The target is the UPF0178 protein SAR0734 from Staphylococcus aureus.

Target sequence: MTHIIIDGDACPVVDSIIDLTTETGIFVTIIRSFSHFSNQLYPPHVSTLYVDDGPDAVDYKIVQLSTKDDIVITQDYGLASLLVDKVLIVMHHNGKIYNSKNIQQLLDKRYMNAQIRKQGGRHKGPPPFTKQDQKVFEKSLLRVIHRIKELD

Starting nanobody (VHH), numbered sequentially along the chain: EVQLVESGGGLVQAGGSLRLFCAASGFTDSTDIMAWLRQAPGKRREWVADILSFDYDLYADSVKDRFTISRDNAKNTVSLQMNSLKPEDTAIYFCARLDFYTGPRTGRIKVGYGYWGQGTQVTVSS

Modelled complex:
Amino acid sequence: MTHIIIDGDACPVVDSIIDLTTETGIFVTIIRSFSHFSNQLYPPHVSTLYVDDGPDAVDYKIVQLSTKDDIVITQDYGLASLLVDKVLIVMHHNGKIYNSKNIQQLLDKRYMNAQIRKQGGRHKGPPPFTKQDQKVFEKSLLRVIHRIKELD
Amino acid sequence: EVQLVESGGGLVQAGGSLRLFCAASGFTDSTDIMAWLRQAPGKRREWVADILSFDYDLYADSVKDRFTISRDNAKNTVSLQMNSLKPEDTAIYFCARLDFYTGPRTGRIKVGYGYWGQGTQVTVSS
């Protein structure tokens, strides 16, 4: 049974995930710290799990809960690198699917950008998240759901 | 309106390489999901790879690390680089586009292959 686990720290696609999983048989768990408590009501297929505040508490809980049948949504490349060989799919909120090869390339790019900043150079930050970015994420998630259902 | 034409198939020895091309005509969007599927004799058609944008690719386990799907939006083409070919890769290869639409009675989002090419034969000899 496929389960989607969301790294709730700064995830801009929570509503998209909820909408696209409605009546699919896929359950969603949002992991958040207590400092980000929300009394927002979600549909029955969605649960929120709260963890204590602290560095990496959300990451640790995600690693603990996730299994080979799960999809994990996170923008944290460090967390993604721990998960690519453990879970079914690790996906960024821009729709990209992580694997062992592209994780290494992203980590290398982050190192080079940090070296540019240490030398006083300029590095462009990531662009803002747009409505087009949201549509790309939604298409990427839908194709993954489609593939999973074909295998069932 | 949308037409897909595959090319690049042929006969190759095991361990060899081939590159397939899919030319699309008609209206296409850079965010359309394009796919390669294949059908071996006597078997069901199976998904091989798909690509959402120029670097948002996904592969079936059987071809992972041997095949690379790529996309050229300026030329409206999708290609499949096939390396380390095996006899079990022998099949007709089809290019297709994924369509996303809402079912009129259920309201659920449906996903299907709305457009297909005619296919191109790949034969890998032992």
């Amino acid at each position: 049974m496929t389960h989607i686990i969301i790294d709730g720290d700064a995830c801009p696609v929570v509503d998209s995930i909820i909408d696209l999983t409605t009546e699919t048989g896929i359950f969603v768990t949002i992991i958040r710290s207590f400092s980000h408590f929300s009394n927002q009501l979600y549909p029955p297929h969605v649960s929120t799990l709260y963890v204590d505040d602290g560095p990496d508490a959300v990451d640790y809980k995600i690693v603990q809960l996730s299994t080979k049948d799960d999809i994990v949504i996170t923008q944290d490349y460090g967390l993604a690198s721990l998960l690519v060989d453990k879970v079914l799919i690790v996906m960024h909120h821009n729709g990209k699917i992580y694997n062992s090869k592209n994780i290494q390339q992203l980590l290398d790019k982050r190192y080079m950008n940090a070296q540019i900043r240490k030398q006083g150079g300029r590095h462009k930050g990531p662009p803002p998240f747009t409505k087009q970015d949201q549509k790309v994420f939604e298409k990427s998630l839908l194709r993954v759901i489609h593939r999973i259902k074909e295998l069932d | 309106e949308v037409q897909l034409v595959e090319s690049g198939g042929g006969l190759v020895q095991a361990g060899g390489s081939l590159r397939l091309f899919c030319a699309a005509s008609g209206f296409t969007d850079s965010t359309d999901i394009m796919a390669w599927l294949r059908q071996a004799p006597g078997k069901r058609r199976e998904w091989v790879a798909d690509i959402l944008s120029f670097d948002y690719d996904l592969y079936a386990d059987s071809v992972k690390d041997r095949f690379t799907i790529s996309r050229d939006n300026a030329k409206n083409t999708v290609s499949l680089q096939m390396n380390s070919l095996k006899p079990e890769d022998t099949a007709i290869y089809f290019c297709a586009r994924l369509d996303f639409y809402t079912g009129p009675r259920t309201g659920r989002i449906k996903v299907g292959y709305g457009y297909w090419g005619q296919g191109t034969q790949v034969t890998v000899s032992s």

All structures and binding effects described here are computed, and none has been measured.

The first design combines the binder mutations p.Thr31Tyr, p.Asp50Gln and p.Tyr113Thr, and is expected to be a much weaker binder than the start. Originally, Thr31 hydrogen-bonds to target Lys139, Asp50 forms salt bridges with target Arg143 and Arg147, and Tyr113 hydrogen-bonds to Arg147. The variant cannot be placed reliably on the target. Removing the negative charge facing the arginines is a plausible cause, but the mutations cannot be judged separately.

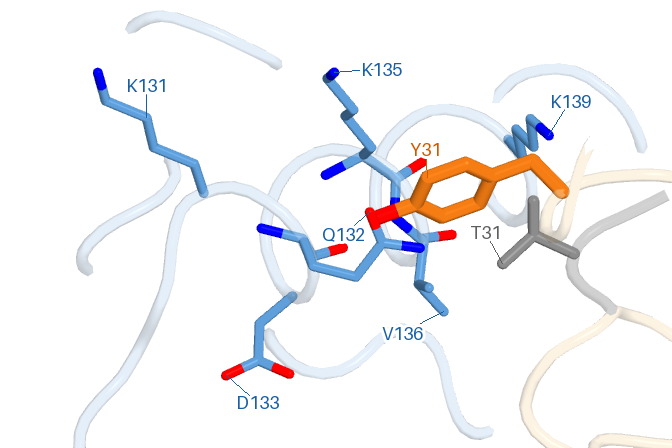
The p.Thr31Tyr site, overlaid on the earlier pose, with the old side chain gray, the new one orange and target residues, including Gln132, Val136 and Lys139, blue. Only one of the repeated predictions is pictured each time, with dashes for its possible hydrogen bonds; only those that persist from model to model count as bonds in the text.

In CDR3, p.Ile109Leu is predicted to boost binding over the start. Both side chains rest against target Leu142, and leucine, which branches farther from the backbone, may fit this hydrophobic neighbour better. Elsewhere, binder Asp55 gains contacts with target Lys96, Ile97 and Asn102. This becomes the best design so far.

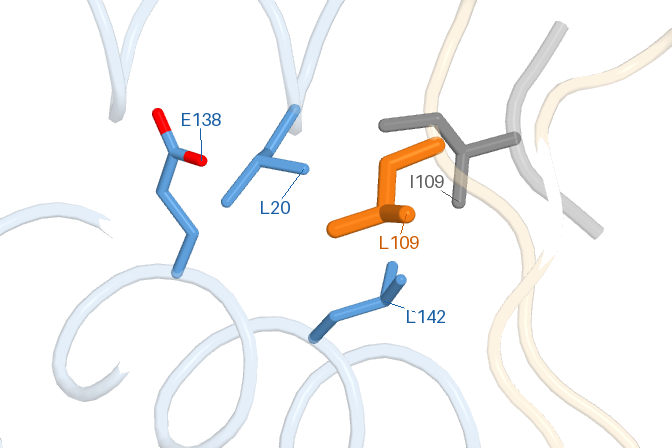
The p.Ile109Leu site beside target Leu20, Glu138 and Leu142, with the old binder overlaid on the new pose.

Adding p.Tyr56Phe in CDR2 is predicted to diminish binding. Tyr56 hydrogen-bonds to the backbone of target Asn94 and lies against Asn94, Gly95, Lys96 and Val136. Phenylalanine still meets Gly95 and Lys96 but loses Asn94 and Val136, suggesting that the hydroxyl anchors the ring in this pose.

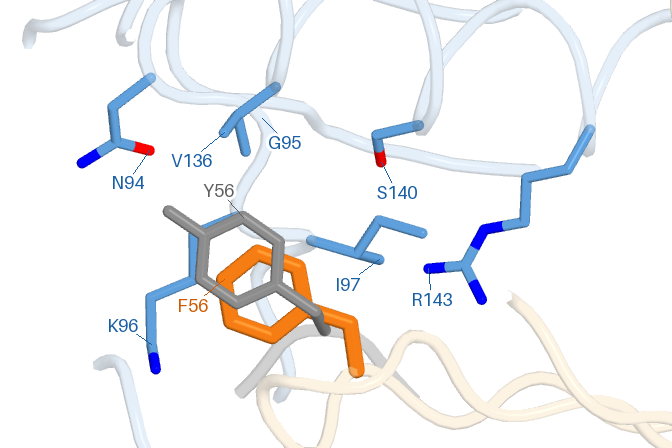
The p.Tyr56Phe site with target Asn94, Gly95, Lys96 and Val136.

With p.Ile51Tyr, p.Leu52Gly and p.Arg108Lys, the nanobody is expected to be a weaker binder than the best design so far. CDR2 positions 51 and 52 have little target contact before or after. In CDR3, Arg108 leans on target Thr22, whereas lysine only grazes Asp19 and Thr22. The binder also shifts, perhaps because glycine loosens CDR2, though no single mutation can be blamed.

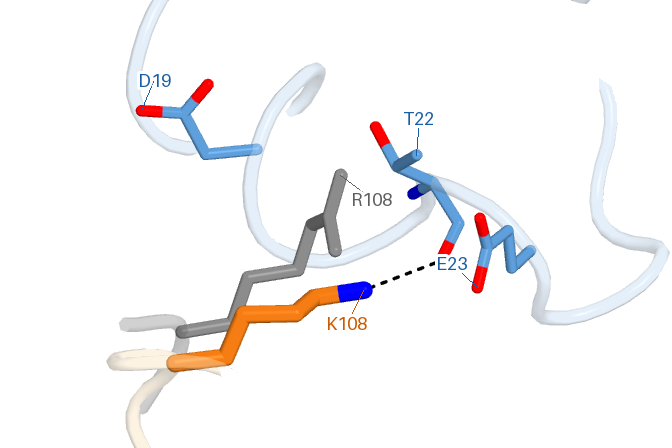
The p.Arg108Lys site with target Asp19, Thr22 and Glu23.

Together, p.Tyr56Asp, p.Leu58Tyr and p.Arg108Leu are predicted to diminish binding. Asp56 forms a salt bridge with target Lys96 but gives up the tyrosine's broad packing. Position 58 trades target Ile89 for Ile97, and Leu108 lets go of target Thr22. In the shifted pose, the new interactions apparently do not repay these losses.

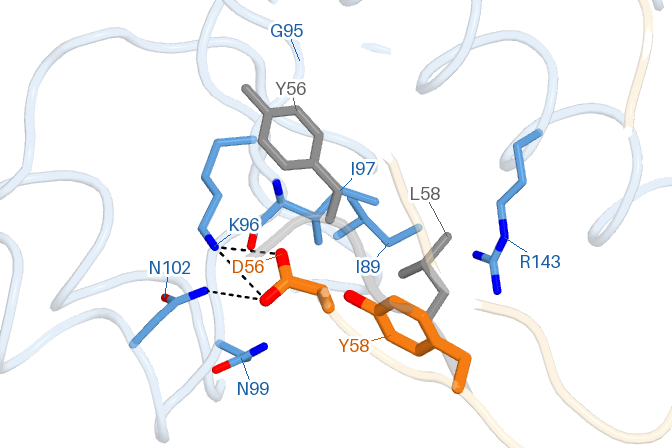
The p.Tyr56Asp and p.Leu58Tyr sites with target Ile89, Lys96, Ile97 and Arg143.

The design carrying p.Thr31Tyr, p.Phe100Ser and p.Arg108Tyr is expected to be a weaker binder. Tyr31 spreads over target Gln132, Val136 and Lys139 as the pose moves. However, the small, polar Ser100 cannot cover target Lys139 and Leu142 as phenylalanine does, and Tyr108 makes no lasting contact. The CDR3 losses may outweigh the added CDR1 packing.

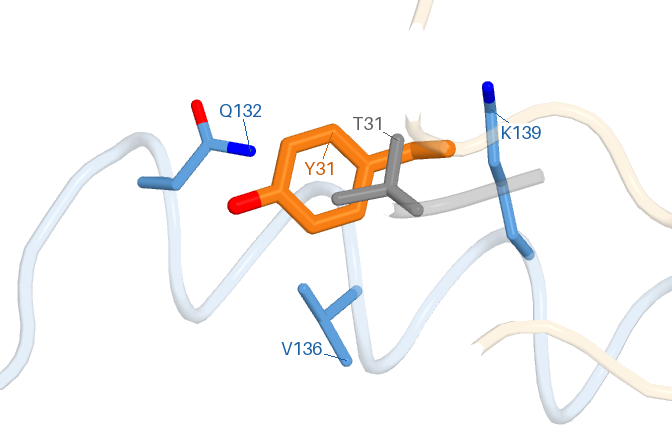
The p.Thr31Tyr site with target Gln132, Val136 and Lys139.

On its own, p.Asp57Thr in CDR2 is predicted to diminish binding sharply. Asp57 only brushes target Ile97, and threonine has no persistent partner. The binder moves, losing the hydrogen bond from its Thr31 to target Lys139, but the local contacts do not explain so large an effect.

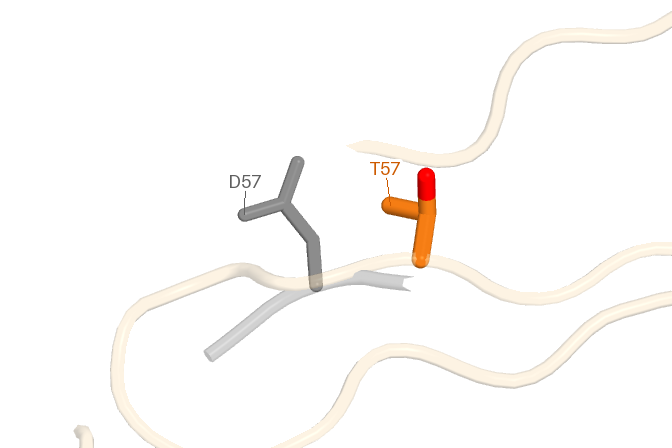
The p.Asp57Thr site, with no target residue close enough to draw.

The CDR1 mutation p.Asp29Phe gives what is expected to be a weaker binder. Neither side chain engages the target. Binder Asp55 loses its hydrogen bonds to target Ile97 and Asn102, and binder Leu58 leaves target Ile89, so the effect is presumably indirect.

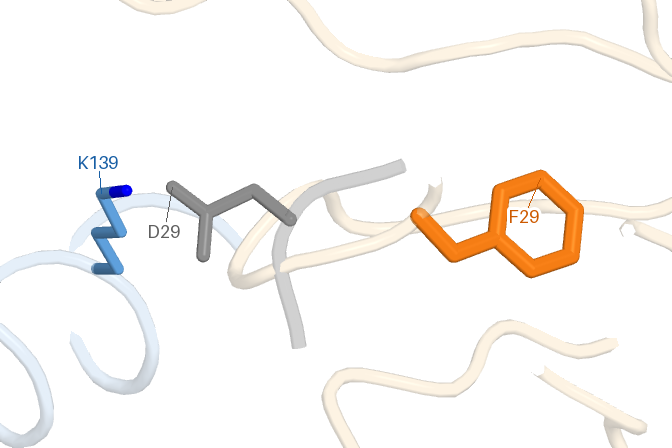
The p.Asp29Phe site with target Lys139.

In CDR2, p.Asp50Trp is predicted to diminish binding greatly. Asp50 pairs with target Arg143, and with tryptophan there the complex has no dependable arrangement. A bulky, neutral ring cannot form the salt bridge and may also crowd the arginine.

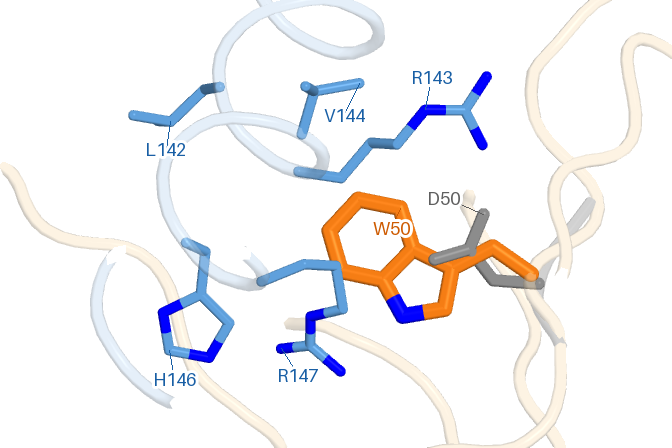
The p.Asp50Trp site, overlaid on the earlier pose, with target Arg143, His146 and Arg147.

With p.Ser53Pro in CDR2, the nanobody is expected to be a much stronger binder. Serine has no stable target contact, while proline sets its nonpolar ring against target Val136. The binder resettles, bringing its Thr31, Leu52 and Phe54 onto target Val136, Ser140 and Gly95, respectively. Proline restricts the backbone and may hold the loop in a suitable shape. Binder Asp55 loses its contacts with target Lys96, Ile97 and Asn102, so these seem dispensable here. The best design so far now carries Pro53 and Leu109.

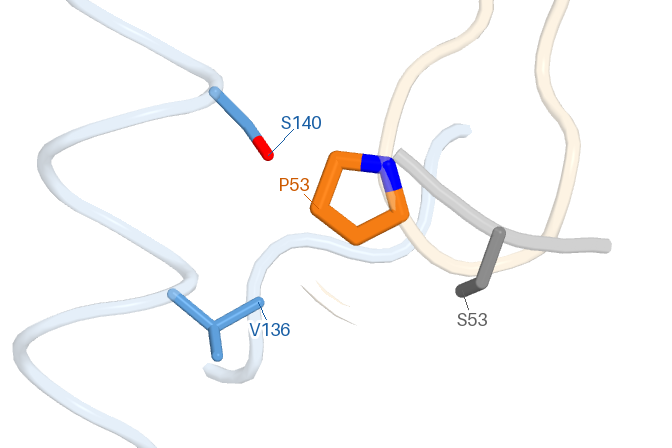
The p.Ser53Pro site with target Val136 and Ser140.

On this background, p.Phe100Gln is predicted to diminish binding. Phe100 covers target Lys139 and Leu142. Glutamine keeps Lys139 and hydrogen-bonds to the backbone of target Lys135, but loses Leu142. As with serine earlier, a polar side chain seems a poor substitute on this hydrophobic patch.

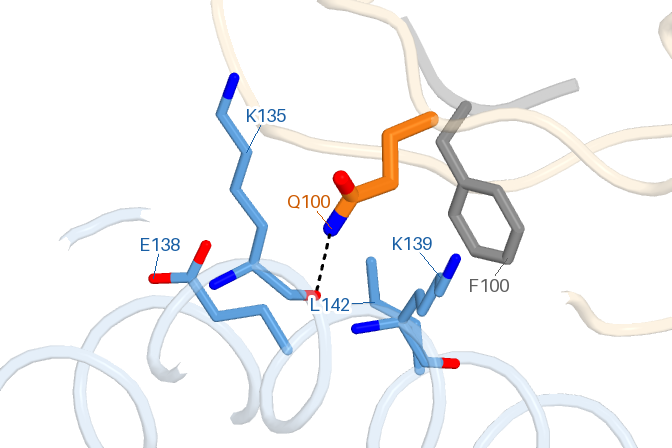
The p.Phe100Gln site with target Lys135, Lys139 and Leu142.

The p.Ile33Phe design is expected to be a far weaker binder than the best design so far. Ile33, in CDR1, sits against target Lys139 and Arg143, whose long side chains offer nonpolar surface below their charged tips. Phenylalanine retains only Lys139, and nearby binder Thr31 loses its packing against target Val136 and its backbone hydrogen bond to Lys139. The ring is probably too bulky for this space.

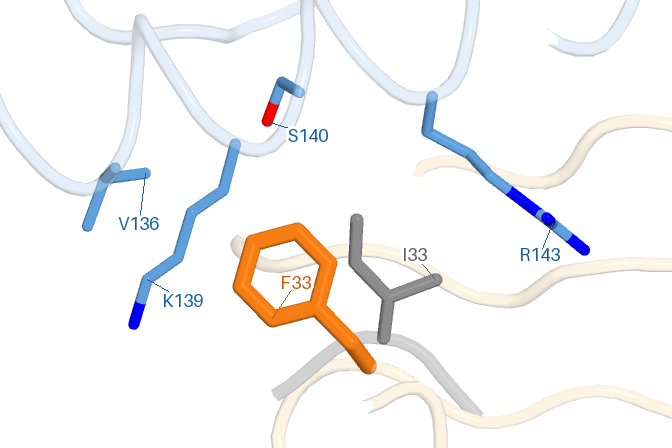
The p.Ile33Phe site with target Val136, Lys139 and Arg143.

Introducing p.Phe54Tyr in CDR2 leaves predicted binding essentially unchanged. Either ring lies along target Asn94, Gly95 and Lys96, and the hydroxyl finds no new partner. Phe54 stays.

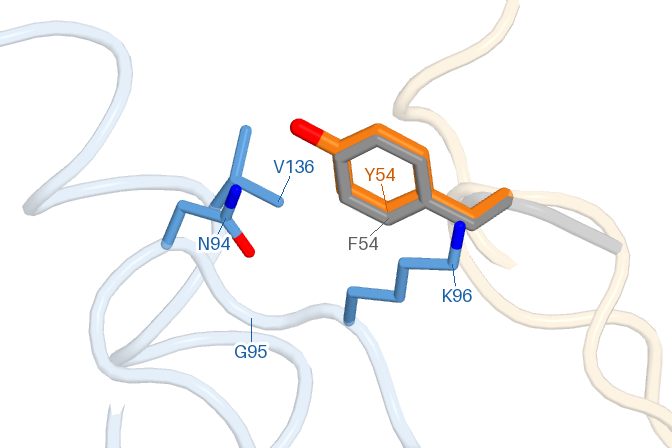
The p.Phe54Tyr site with target Asn94, Gly95 and Lys96.

Combining p.Asp29Ser, p.Asp57Thr and p.Gly112Lys, one in each CDR, is predicted to boost binding. None of these positions holds a target contact before or after, although binder Asp50 gains packing against target Arg143. A change in loop shape or net charge could contribute, but the contacts leave the cause open. Since p.Asp57Thr alone fares badly on the earlier background, its effect seems to depend on context. All three mutations join the best design so far.

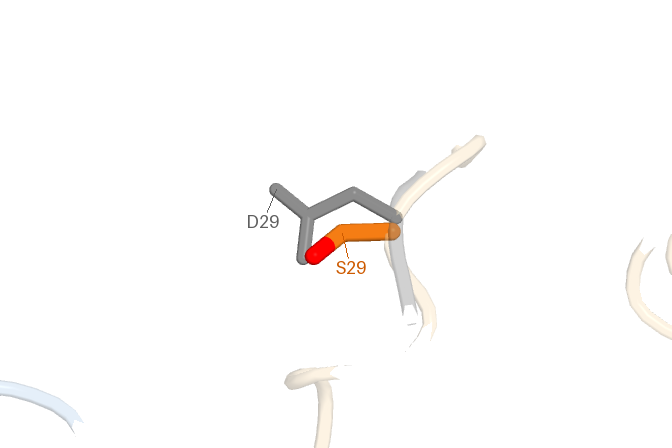
The p.Asp29Ser site, with no target residue near enough to show.

With p.Asp50Lys, the design is expected to be a much weaker binder. Asp50 lies against target Arg143 and forms a salt bridge with it, whereas the lysine variant finds no convincing placement. As with glutamine and tryptophan, the negative charge is gone, and lysine probably adds repulsion.

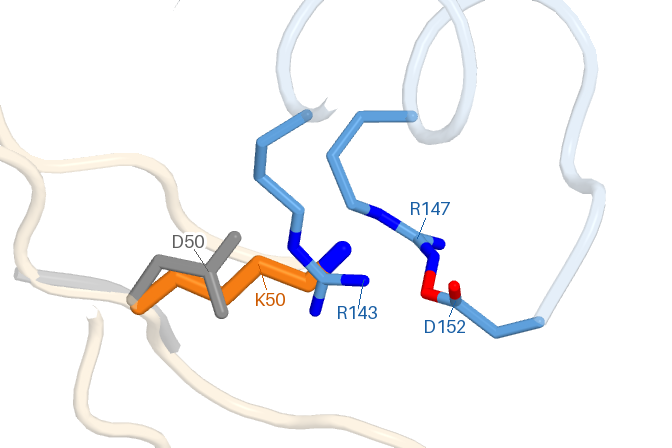
The p.Asp50Lys site, overlaid on the earlier pose, with target Arg143, Arg147 and Asp152.

The combination of p.Ile33Thr, p.Asp50Trp and p.Leu109Trp is predicted to diminish binding severely. It replaces the isoleucine against target Lys139 and Arg143, the aspartate paired with Arg143, and the leucine nestled among target Leu20, Glu138 and Leu142. No reliable complex emerges. Given its earlier result alone, p.Asp50Trp may be enough to explain this, so little can be concluded about the other mutations.

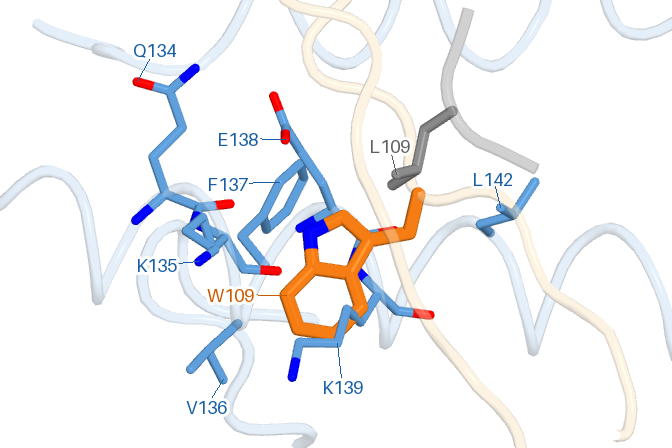
The p.Leu109Trp site, overlaid on the earlier pose, with target Glu138, Lys139 and Leu142.

The best design overall carries p.Asp29Ser, p.Ser53Pro, p.Asp57Thr, p.Ile109Leu and p.Gly112Lys. Its interface is modelled with confidence, and it is expected to be a much stronger binder than the start.

Final sequence: EVQLVESGGGLVQAGGSLRLFCAASGFTSSTDIMAWLRQAPGKRREWVADILPFDYTLYADSVKDRFTISRDNAKNTVSLQMNSLKPEDTAIYFCARLDFYTGPRTGRLKVKYGYWGQGTQVTVSS

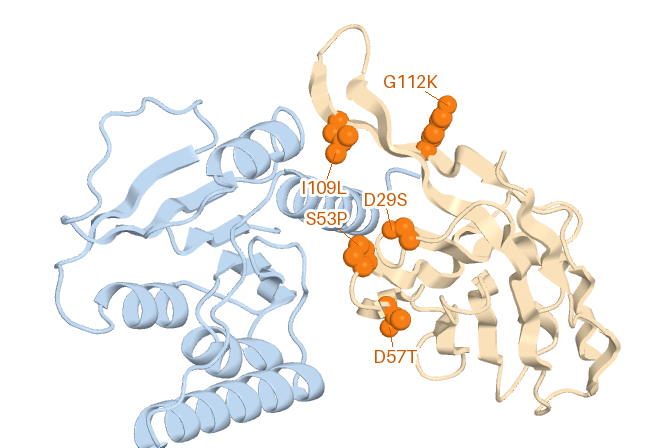
The whole final complex, with the target pale blue, the binder pale orange and the side chains that differ from the start as orange spheres.

For this target, the predictions favor a salt bridge surrounded by well-fitted nonpolar packing. Binder Asp50 supplies the negative charge opposite target Arg143, and the aliphatic Ile33 fits against target Lys139 and Arg143. In CDR2, they favor proline at 53 against target Val136, either phenylalanine or tyrosine at 54 along target Asn94 to Lys96, and tyrosine at 56. In CDR3, they favor Phe100 and Leu109 around target Leu142. Binder Arg108, which reaches target Thr22 and Glu23, also looks worth keeping, although it is only ever changed alongside other positions. Binder Ser29, Thr57 and Lys112 are supported only as a set.

The predictions argue most strongly against removing or reversing the charge at binder position 50 and against a bulky ring at 33. They also disfavor polar side chains at 100 and loss of the hydroxyl at 56, and they warn that positions with little target contact, such as 29 and 57, cannot be changed freely.